# Case Study: A Nanobody Against the Acidic Face of YjcQ

The target is YjcQ, a bacterial protein, possibly shown here as a single domain. The binder is a nanobody, a single antibody domain that usually reaches its target through three variable loops. Both chains are numbered sequentially from their first residue.

Target sequence: MTNKEFILDSLIDDDEAFTQILEYFKLAAEIKISPLELKKMLNEMVEEGYLFINYAWKTERDEYPYSLTEKGRIAWNNIQNKNSNRNN

Starting binder sequence: QVQLVESGGGLVRPGGSLRLSCAASGSSVSTYSMGWYRQAPGKQRELVARISKSDRTIYADSVKGRFTISRDNAKNAVYLQMNSLKPEDTAVYYCNARNGREGYSEYWGQGTQVTVSS

This is the structural model for those sequences.
């Protein structure tokens, strides 16, 4: 699972801010990312249209959460289908 | 407002088991992503296990295969079954509920002490 795929997976069930996504990466010891690399990748994914920043609310840590766009949800679904087909 | 109350902590010998409970009031646990965190003295609080709104689970590598998170919507509670306990599992364990949508919210319990010692 790539870092971009992991980000999509972390956002499929709920919106999460930077600190929560970083926490999720720390849990998955096999997938490593520095805070600087994560911030850069999130910015790239927003620019590419997979995510948007939800400015309507802030976390208790004063961070805006990220949301999946429709393009992001489609990308997540394609990853699930691809992984399922690999087991054939 | 959601209130979370942890219970089930205590003193146990290495290799023993404990079941932590997190009772919620004020709202249904079914609308939250639920998690267990722990904090040992002198260390930062760390995520142990999380269960999503759709019951997808993730675990810290240090507890995989030994701990199981579960949700009981009928009892409005979340559990952490802790098996094969080790001294390094000694910590205060906290229940967490969060919803990142519809006006972002996050709630914490007061914690329950787990001590694994000879």

All structures and all changes in binding described here were computed, not measured.

## The site

The site on the target combined two helical stretches with two loops. Acidic residues dominated one side: Asp9 and the run from Asp13 to Glu16. Nearby, Tyr24 and Leu27 offered a greasy patch, while Trp57, Thr59, Glu60 and Arg61 formed a mixed edge. The starting binder met the acids mainly with arginines and a lysine from its second and third variable loops (CDR2 and CDR3).

Each design below was compared with the parent sequence, meaning the best design up to that point. Edits were carried forward only when the modelled interaction became stronger.

## Gly100Asn/Tyr104Phe

Both edits fell in CDR3. The backbone of binder Gly100 hydrogen-bonded to target Asp14; binder Tyr104 hydrogen-bonded to Gln20 and packed against Trp57 and Thr59. The modelled interaction held about level, so the parent sequence stayed as it was. Asn100 added hydrogen bonds to Gln20 and the backbone of Asp15, and Phe104 still packed along the Trp57 to Glu60 stretch. These gains may have been offset by the loss of binder Arg101's salt bridge with Asp14.

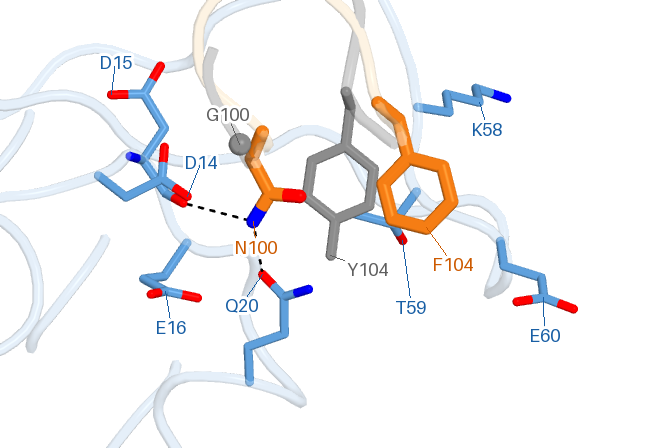
Gly100Asn and Tyr104Phe beside target residues Asp14, Asp15, Gln20 and Thr59, with the old side chains gray, the new ones orange and the target blue. Each close-up shows one of several predicted models, with close polar atoms joined by dashes; the text goes by what most predictions agree on, which may be fewer bonds.

## Ile58Leu/Glu106Gly

Binder Ile58, in CDR2, packed against target Tyr24 and Leu27. Glu106, late in CDR3, formed a salt bridge with Arg61 despite lying near the like-charged Glu60. With both edits the modelled interaction got much weaker, and neither was kept. The model gave no dependable placement, so new contacts cannot be described. Glycine has no charge to pair with Arg61, which probably contributed.

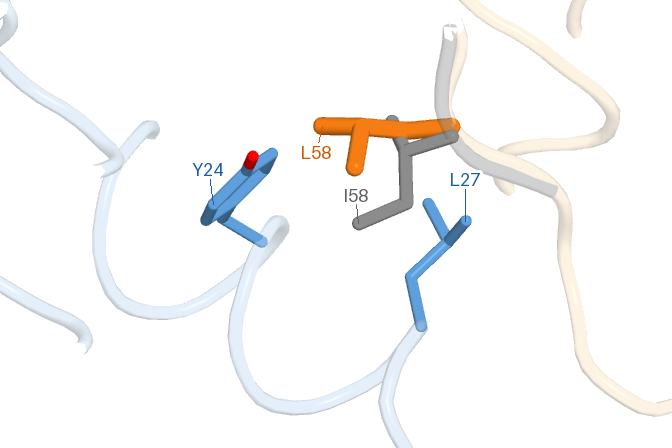
Ile58Leu near target residues Tyr24 and Leu27, with the variant laid onto the earlier design's pose.

## Glu102Asp/Gly103Tyr

These CDR3 neighbors made only marginal contact with target Trp57. Changing them nevertheless left the modelled interaction much weaker, and the parent sequence was retained. No trustworthy pose emerged. Aspartate preserves the charge of glutamate, whereas tyrosine is far bulkier than glycine and may have disturbed the loop, though the contacts do not establish this.

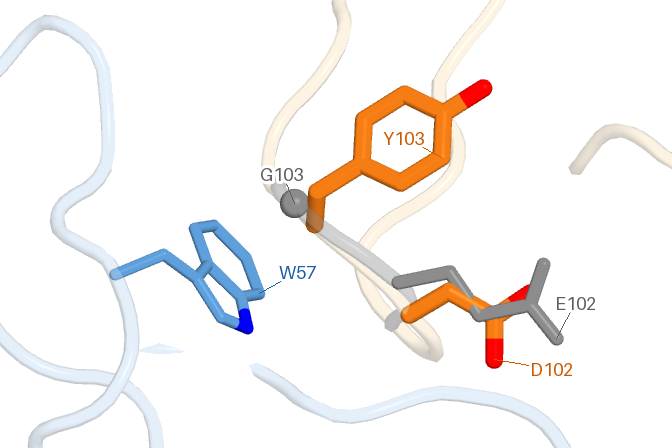
Gly103Tyr and Glu102Asp near target residue Trp57.

## Ser52Gly/Arg56Lys

Both positions lie in CDR2. Binder Ser52 hydrogen-bonded to target Asp13 and packed against it, while Arg56 formed salt bridges with Asp9 and Asp13. The modelled interaction got much weaker, and both edits were dropped. The new arrangement could not be placed reliably. Because lysine keeps arginine's positive charge, loss of charge cannot be the explanation, and the contacts offer no clear alternative.

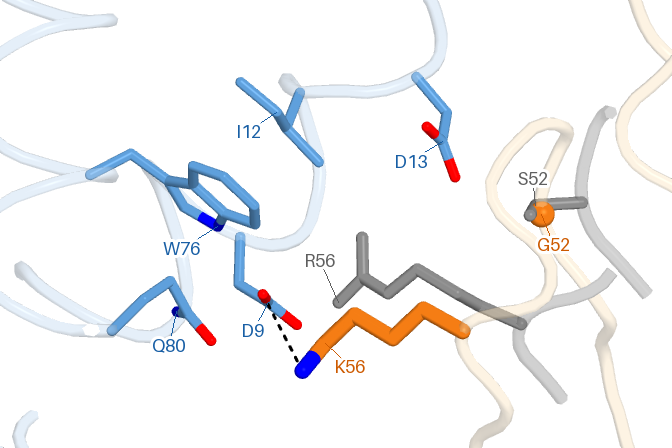
Arg56Lys and Ser52Gly near target residues Asp9, Ile12 and Asp13.

## Arg56Tyr/Tyr104Leu

This design replaced the same CDR2 arginine, which paired with target Asp9 and Asp13, along with CDR3 Tyr104, which touched Gln20, Trp57 and Thr59. Much weaker was the modelled result, and the parent sequence did not change. The prediction settled on no clear pose. A neutral tyrosine cannot form arginine's salt bridges, a likely part of the cost.

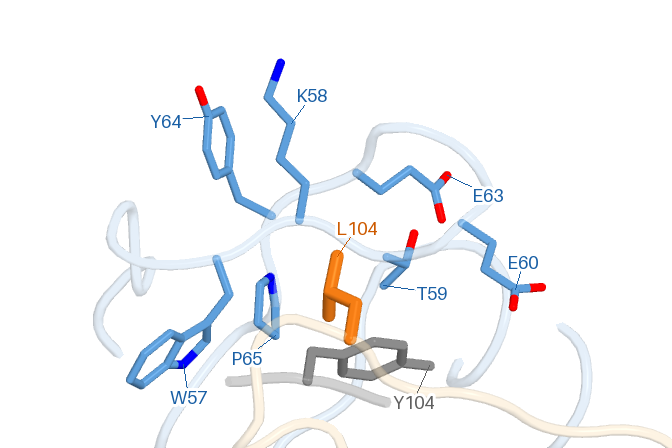
Tyr104Leu near target residues Trp57, Thr59 and Glu60, with the variant laid onto the earlier design's pose.

## Arg56Tyr/Ile58Tyr

Here two CDR2 residues became tyrosine: Arg56, bound to the target acids Asp9 and Asp13, and Ile58, packed on Tyr24 and Leu27. Again the modelled interaction got much weaker, and the edits were not adopted. The contacts of the new residues remained unresolved. Losing the positive charge at 56 again probably mattered, but the effect of Ile58Tyr cannot be separated from it.

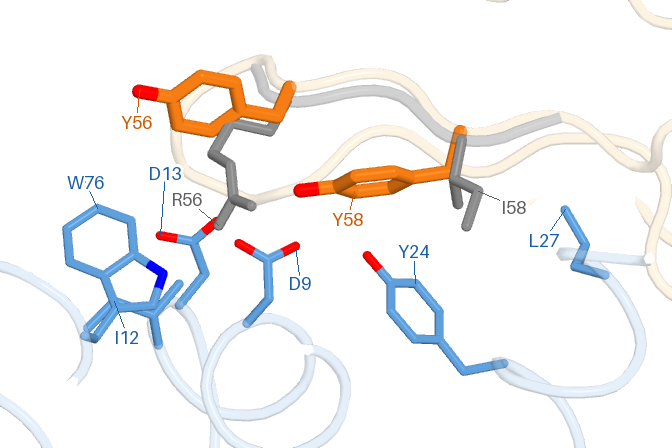
Ile58Tyr and Arg56Tyr near target residues Asp9, Asp13, Tyr24 and Leu27, with the variant laid onto the earlier design's pose.

## Arg56Ile/Glu106Arg

Binder Arg56 paired with target Asp9 and Asp13, and binder Glu106 with Arg61. Replacing both made the modelled interaction much weaker, so the parent sequence carried on. No pose was firm enough to interpret. The charges offer a plausible reason: isoleucine cannot pair with the acids, and Arg106 would face target Arg61 with a like charge.

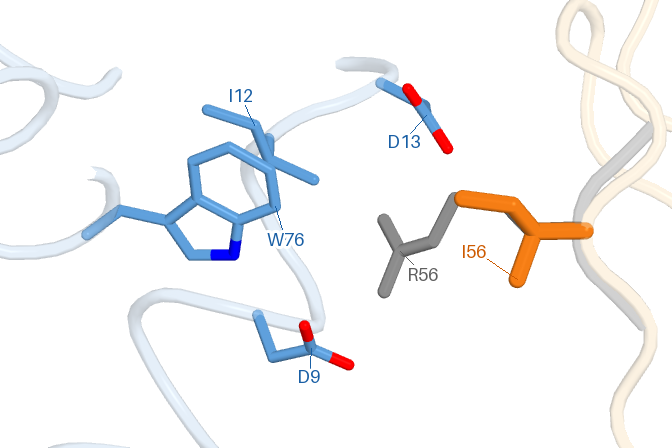
Arg56Ile near target residues Asp9, Ile12 and Asp13, with the variant laid onto the earlier design's pose.

## Glu102Ser/Tyr104Phe

In CDR3, Glu102 only grazed target Trp57, while Tyr104 bonded to Gln20 and packed on Trp57 and Thr59. The modelled interaction got much weaker, and the parent sequence stood. Its new contacts could not be read with confidence. Since Tyr104Phe had been tolerated alongside Gly100Asn, suspicion falls on Glu102Ser, but glutamate's slight contact does not explain so large an effect.

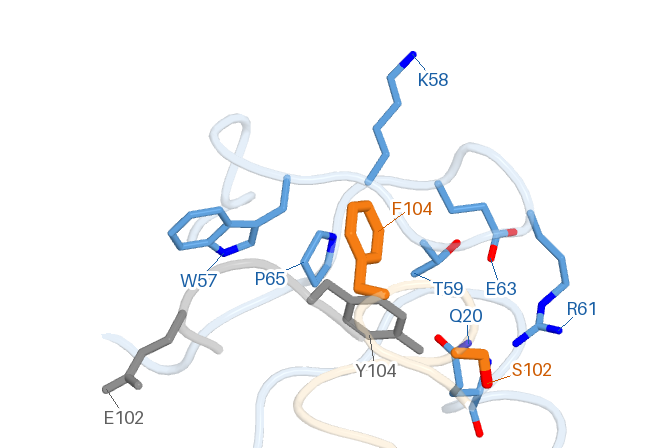
Tyr104Phe and Glu102Ser near target residues Gln20, Trp57 and Thr59, with the variant laid onto the earlier design's pose.

## Ile58Thr/Arg101Ile

Ile58 supplied greasy packing against target Tyr24 and Leu27. Arg101, in CDR3, formed salt bridges with Asp14 and Asp15, and its backbone hydrogen-bonded to Asp14. Once both were edited, the modelled interaction got much weaker; neither edit was kept. The binder could not be positioned convincingly. Loss of arginine's charge beside two acids is one likely contributor.

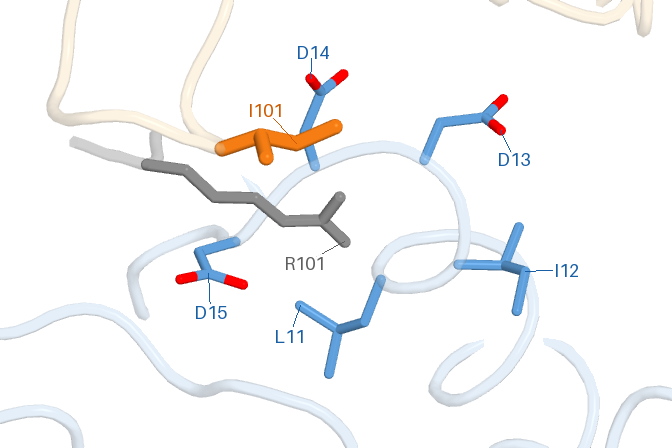
Arg101Ile near target residues Asp13, Asp14 and Asp15.

## Ser52Tyr/Tyr104Phe

Ser52 hydrogen-bonded to target Asp13 and packed on it; Tyr104 bonded to Gln20 and packed on Trp57 and Thr59. This time the modelled interaction got stronger, and both edits entered the parent sequence. Tyr52 packed on Asp13 without the hydrogen bond, and Phe104 kept only Thr59. Elsewhere, binder Lys53 lost its salt bridge with Asp14, while framework residue Asp61 gained a backbone-to-backbone hydrogen bond with Leu27 and packing on Ala28. Those gains may have helped, but the contacts do not fully account for the improvement.

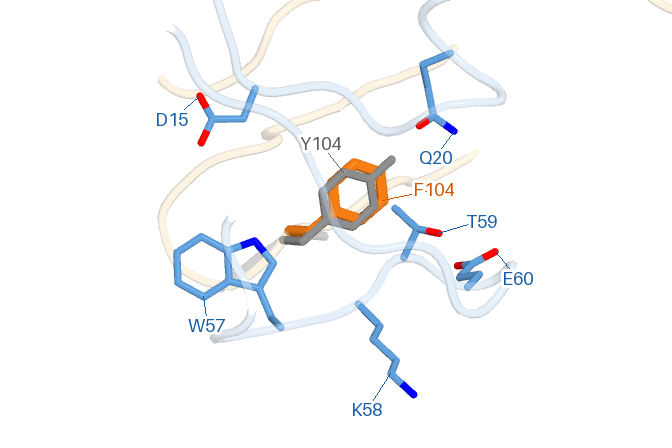
Tyr104Phe near target residues Gln20, Trp57 and Thr59.

## Tyr52Lys/Phe104Tyr

Tyr52 packed on target Asp13, and Phe104 on Thr59. The modelled interaction got weaker, though not drastically, and the parent sequence was kept. Lys52 still packed on Asp13, but no salt bridge appeared. Tyr104 regained its hydrogen bond to Gln20 and packed on Gln20, Trp57 and Thr59. Loss of the aromatic ring at 52 may have outweighed these contacts, although the paired edits leave that uncertain.

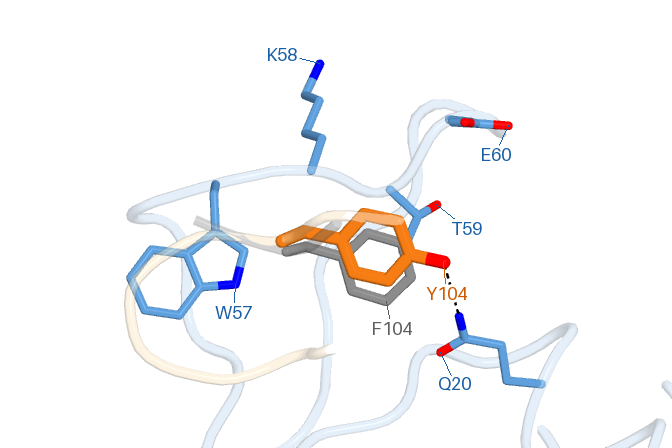
Phe104Tyr near target residues Gln20, Trp57 and Thr59.

## Arg98Asn/Gly100Asn

In CDR3, Arg98 formed salt bridges with target Glu16 and Glu23 and packed on Gln20. The backbone of Gly100 hydrogen-bonded to Asp14 and Trp57. With both asparagines in place the modelled interaction got stronger, and they joined the parent sequence. Asn98 hydrogen-bonded to Asp14. Asn100 kept the backbone bonds, while its side chain reached Gln20 and the backbone of Asp15. Binder Ser105 also gained a hydrogen bond to Glu60. This added polar bonding may have compensated for the lost salt bridges, including the one between binder Arg101 and Asp14.

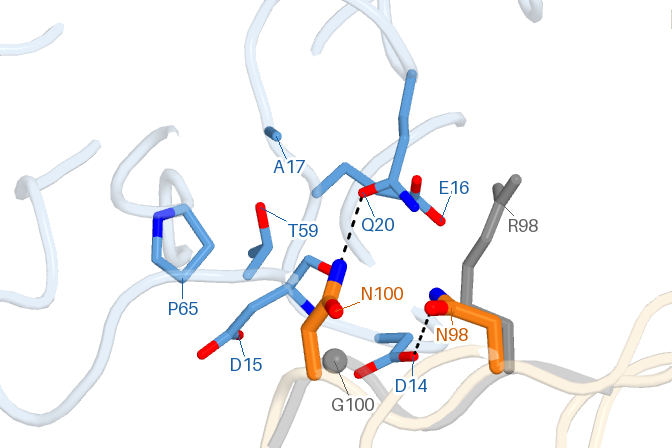
Gly100Asn and Arg98Asn near target residues Asp14, Asp15, Glu16 and Gln20.

## Tyr52Ser/Glu102Asp

Tyr52 packed on target Asp13, while Glu102 touched Trp57 only lightly. The modelled interaction got much weaker, leaving the parent sequence unchanged. Ser52 bonded to and packed on Asp13, yet Asp102 had no lasting contact. Binder Ala60 lost its packing on Leu27, and the backbone of Asn100 lost its bond to Trp57. Removing the aromatic ring may have hurt, but the pairing hides each edit's share.

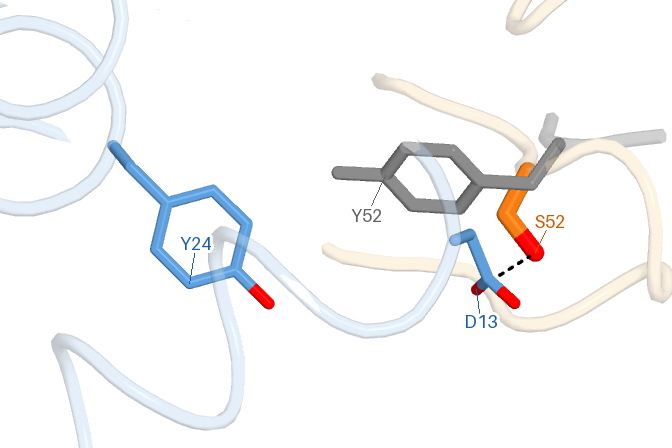
Tyr52Ser near target residues Asp13 and Tyr24.

## Asn99Asp/Asn100Ser

Asn99 made slight contact with target Asp14; neighboring Asn100 held a network spanning Asp14, Asp15, Gln20, Trp57 and Thr59. These edits made the modelled interaction much weaker and were discarded. The resulting contacts were too uncertain to describe. A new negative charge at 99, close to Asp14, would be expected to repel it.

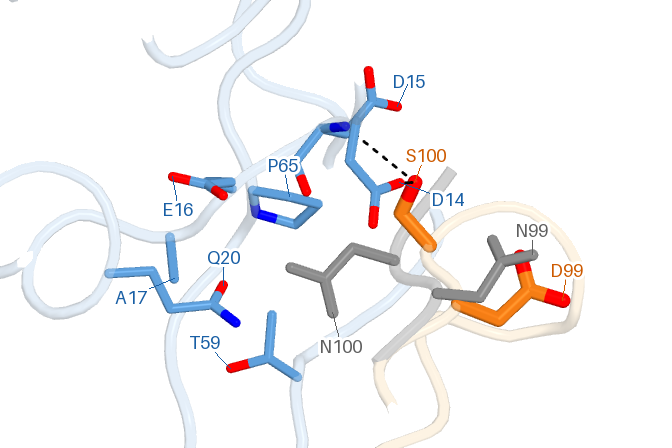
Asn100Ser and Asn99Asp near target residues Asp14, Asp15 and Gln20.

## Ile58Glu/Ser105Leu

Ile58 packed on target Tyr24 and Leu27, and Ser105 hydrogen-bonded to Glu60. The modelled interaction got much weaker, so the parent sequence remained. No settled pose was available. Glutamate places a charge where isoleucine had made greasy contact, and leucine cannot replace serine's side-chain hydrogen bond; either could have contributed.

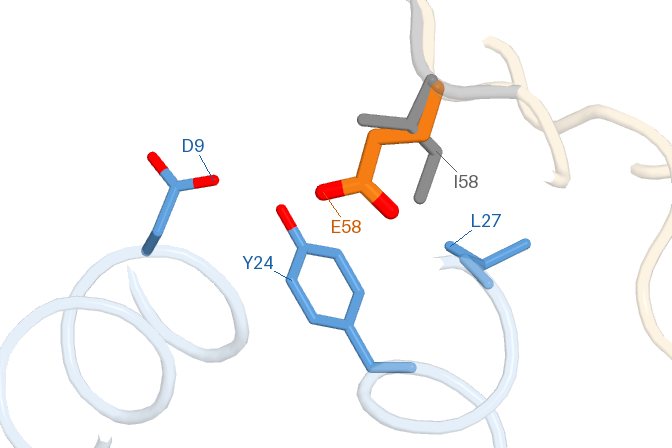
Ile58Glu near target residues Asp9, Tyr24 and Leu27, with the variant laid onto the earlier design's pose.

## Tyr52Phe/Arg101Lys

Tyr52 packed on target Asp13. Arg101 was busier: a salt bridge with Asp15, side-chain bonds to the backbones of Leu11 and Ile12, and a backbone bond to Asp14. The modelled interaction was essentially unchanged, and the edits were not carried forward. Phe52 packed on Asp13 and Tyr24, while Lys101 made only faint contact with Asp15 and Trp57. New contacts from binder Leu47 and Arg50 to Tyr24 may have balanced the losses.

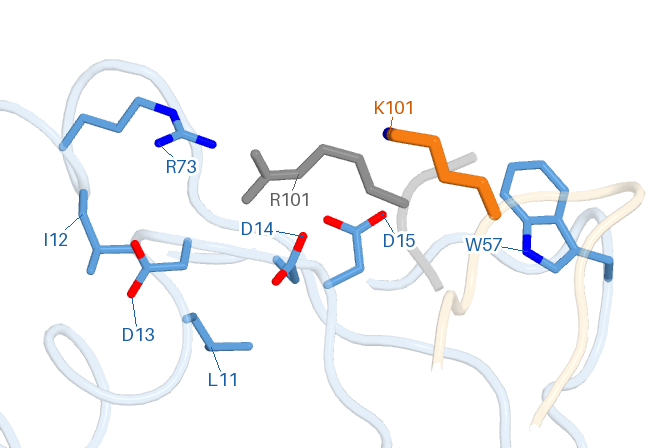
Arg101Lys near target residues Leu11, Ile12, Asp14 and Asp15.

## Asn100Ser/Glu102Met

Asn100 bonded to target Asp14, Asp15, Gln20 and Trp57, whereas Glu102 barely met Trp57. The modelled interaction got much weaker, and neither edit was retained. The model left the new contacts unresolved. Serine's shorter side chain may not reach all of asparagine's partners, but Glu102Met could share the blame.

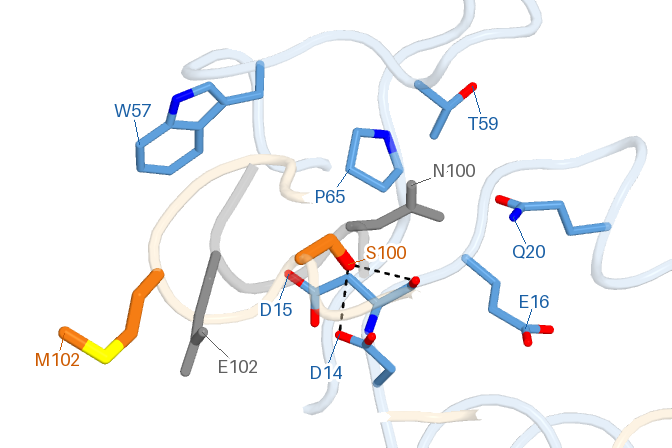
Asn100Ser and Glu102Met near target residues Asp14, Asp15, Gln20 and Trp57.

## Asn98Tyr/Arg101Tyr

Asn98 hydrogen-bonded to target Asp14, and Arg101 linked Leu11, Ile12, Asp14 and Asp15. Following these edits the modelled interaction got much weaker, and the parent sequence persisted. Tyr98 bonded to Glu16 and packed on Gln20, but Tyr101 only skimmed Asp14 and Trp57. Binder Lys53 regained its salt bridge with Asp14, while Asp61 lost contacts with Leu27 and Ala28. The missing charge at 101 probably contributed.

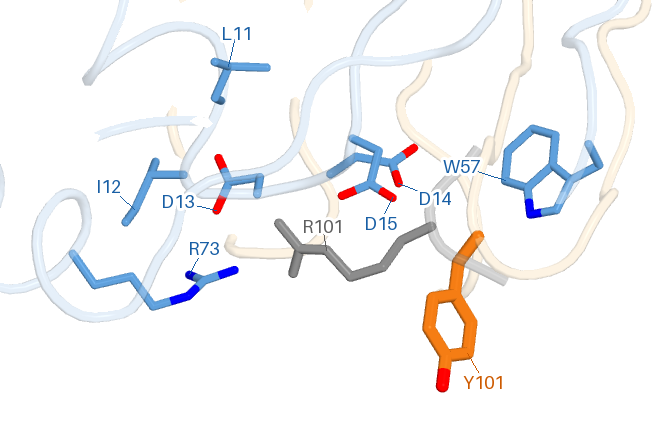
Arg101Tyr near target residues Leu11, Ile12, Asp14 and Asp15.

## Asn100Leu/Ser105His

Asn100 used both backbone and side chain to hold target residues including Asp14, Asp15 and Gln20; Ser105 bonded to Glu60. The modelled interaction got much weaker, and the edits were set aside. Leu100 kept the backbone bonds to Asp14 and Trp57 and packed on Asp15 and Pro65, but its side chain cannot hydrogen-bond. His105 found no stable contact, and binder Asp61 lost its bonds to Leu27 and Ala29.

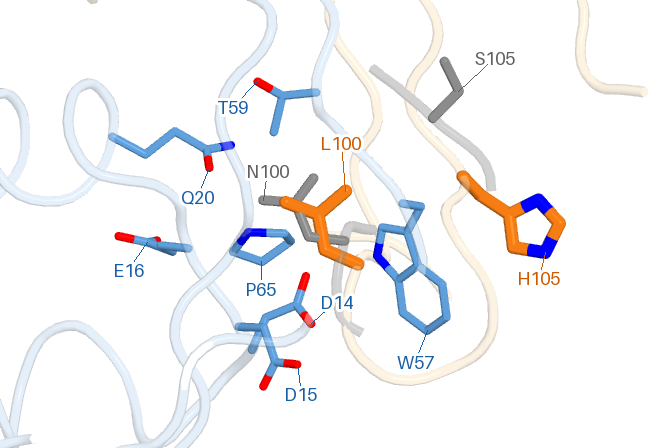
Asn100Leu and Ser105His near target residues Asp14, Asp15, Gln20 and Pro65.

## The best design

The best design carried Ser52Tyr, Arg98Asn, Gly100Asn and Tyr104Phe. Its modelled interaction was much stronger than that of the starting binder.

Final binder sequence: QVQLVESGGGLVRPGGSLRLSCAASGSSVSTYSMGWYRQAPGKQRELVARIYKSDRTIYADSVKGRFTISRDNAKNAVYLQMNSLKPEDTAVYYCNANNNREGFSEYWGQGTQVTVSS

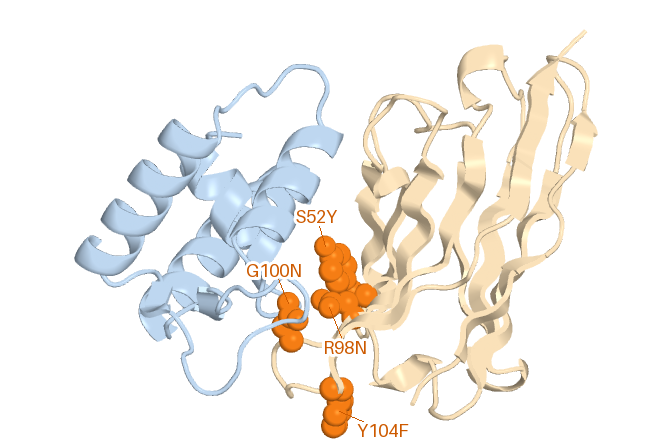
The whole final complex, with the target pale blue, the binder pale orange and the side chains that differ from the start shown as orange spheres.

## What this target wants from a binder

The predictions favor a binder that matches the target's acids without relying on positive charge everywhere. At binder position 56, arginine facing target Asp9 and Asp13 is the safest choice: lysine, tyrosine and isoleucine all accompanied large losses, though always beside another edit. Arginine also suits position 101, near Asp14 and Asp15. Lysine was tolerated there together with Tyr52Phe, while isoleucine and tyrosine appeared only in much weaker designs.

Position 98 shows the limit of the charge rule, since asparagine replaced arginine in an improved pair. At position 100, asparagine's polar side chain looks well suited to Asp15 and Gln20; serine and leucine did poorly in their pairings.

Keep isoleucine at 58 against Tyr24 and Leu27, where every substitute tried came with a large loss. An aromatic residue is favored at 52, with tyrosine and phenylalanine both acceptable. Phenylalanine works at 104, although its benefit was never isolated.

Along the far edge, keep Glu106 opposite Arg61 and Ser105 beside Glu60. Avoid added negative charge at 99, and leave Glu102 and Gly103 alone: their contacts were slight, yet every design that changed them was predicted to bind much less well. Because edits came in pairs, these remain leads to test one at a time, not settled rules.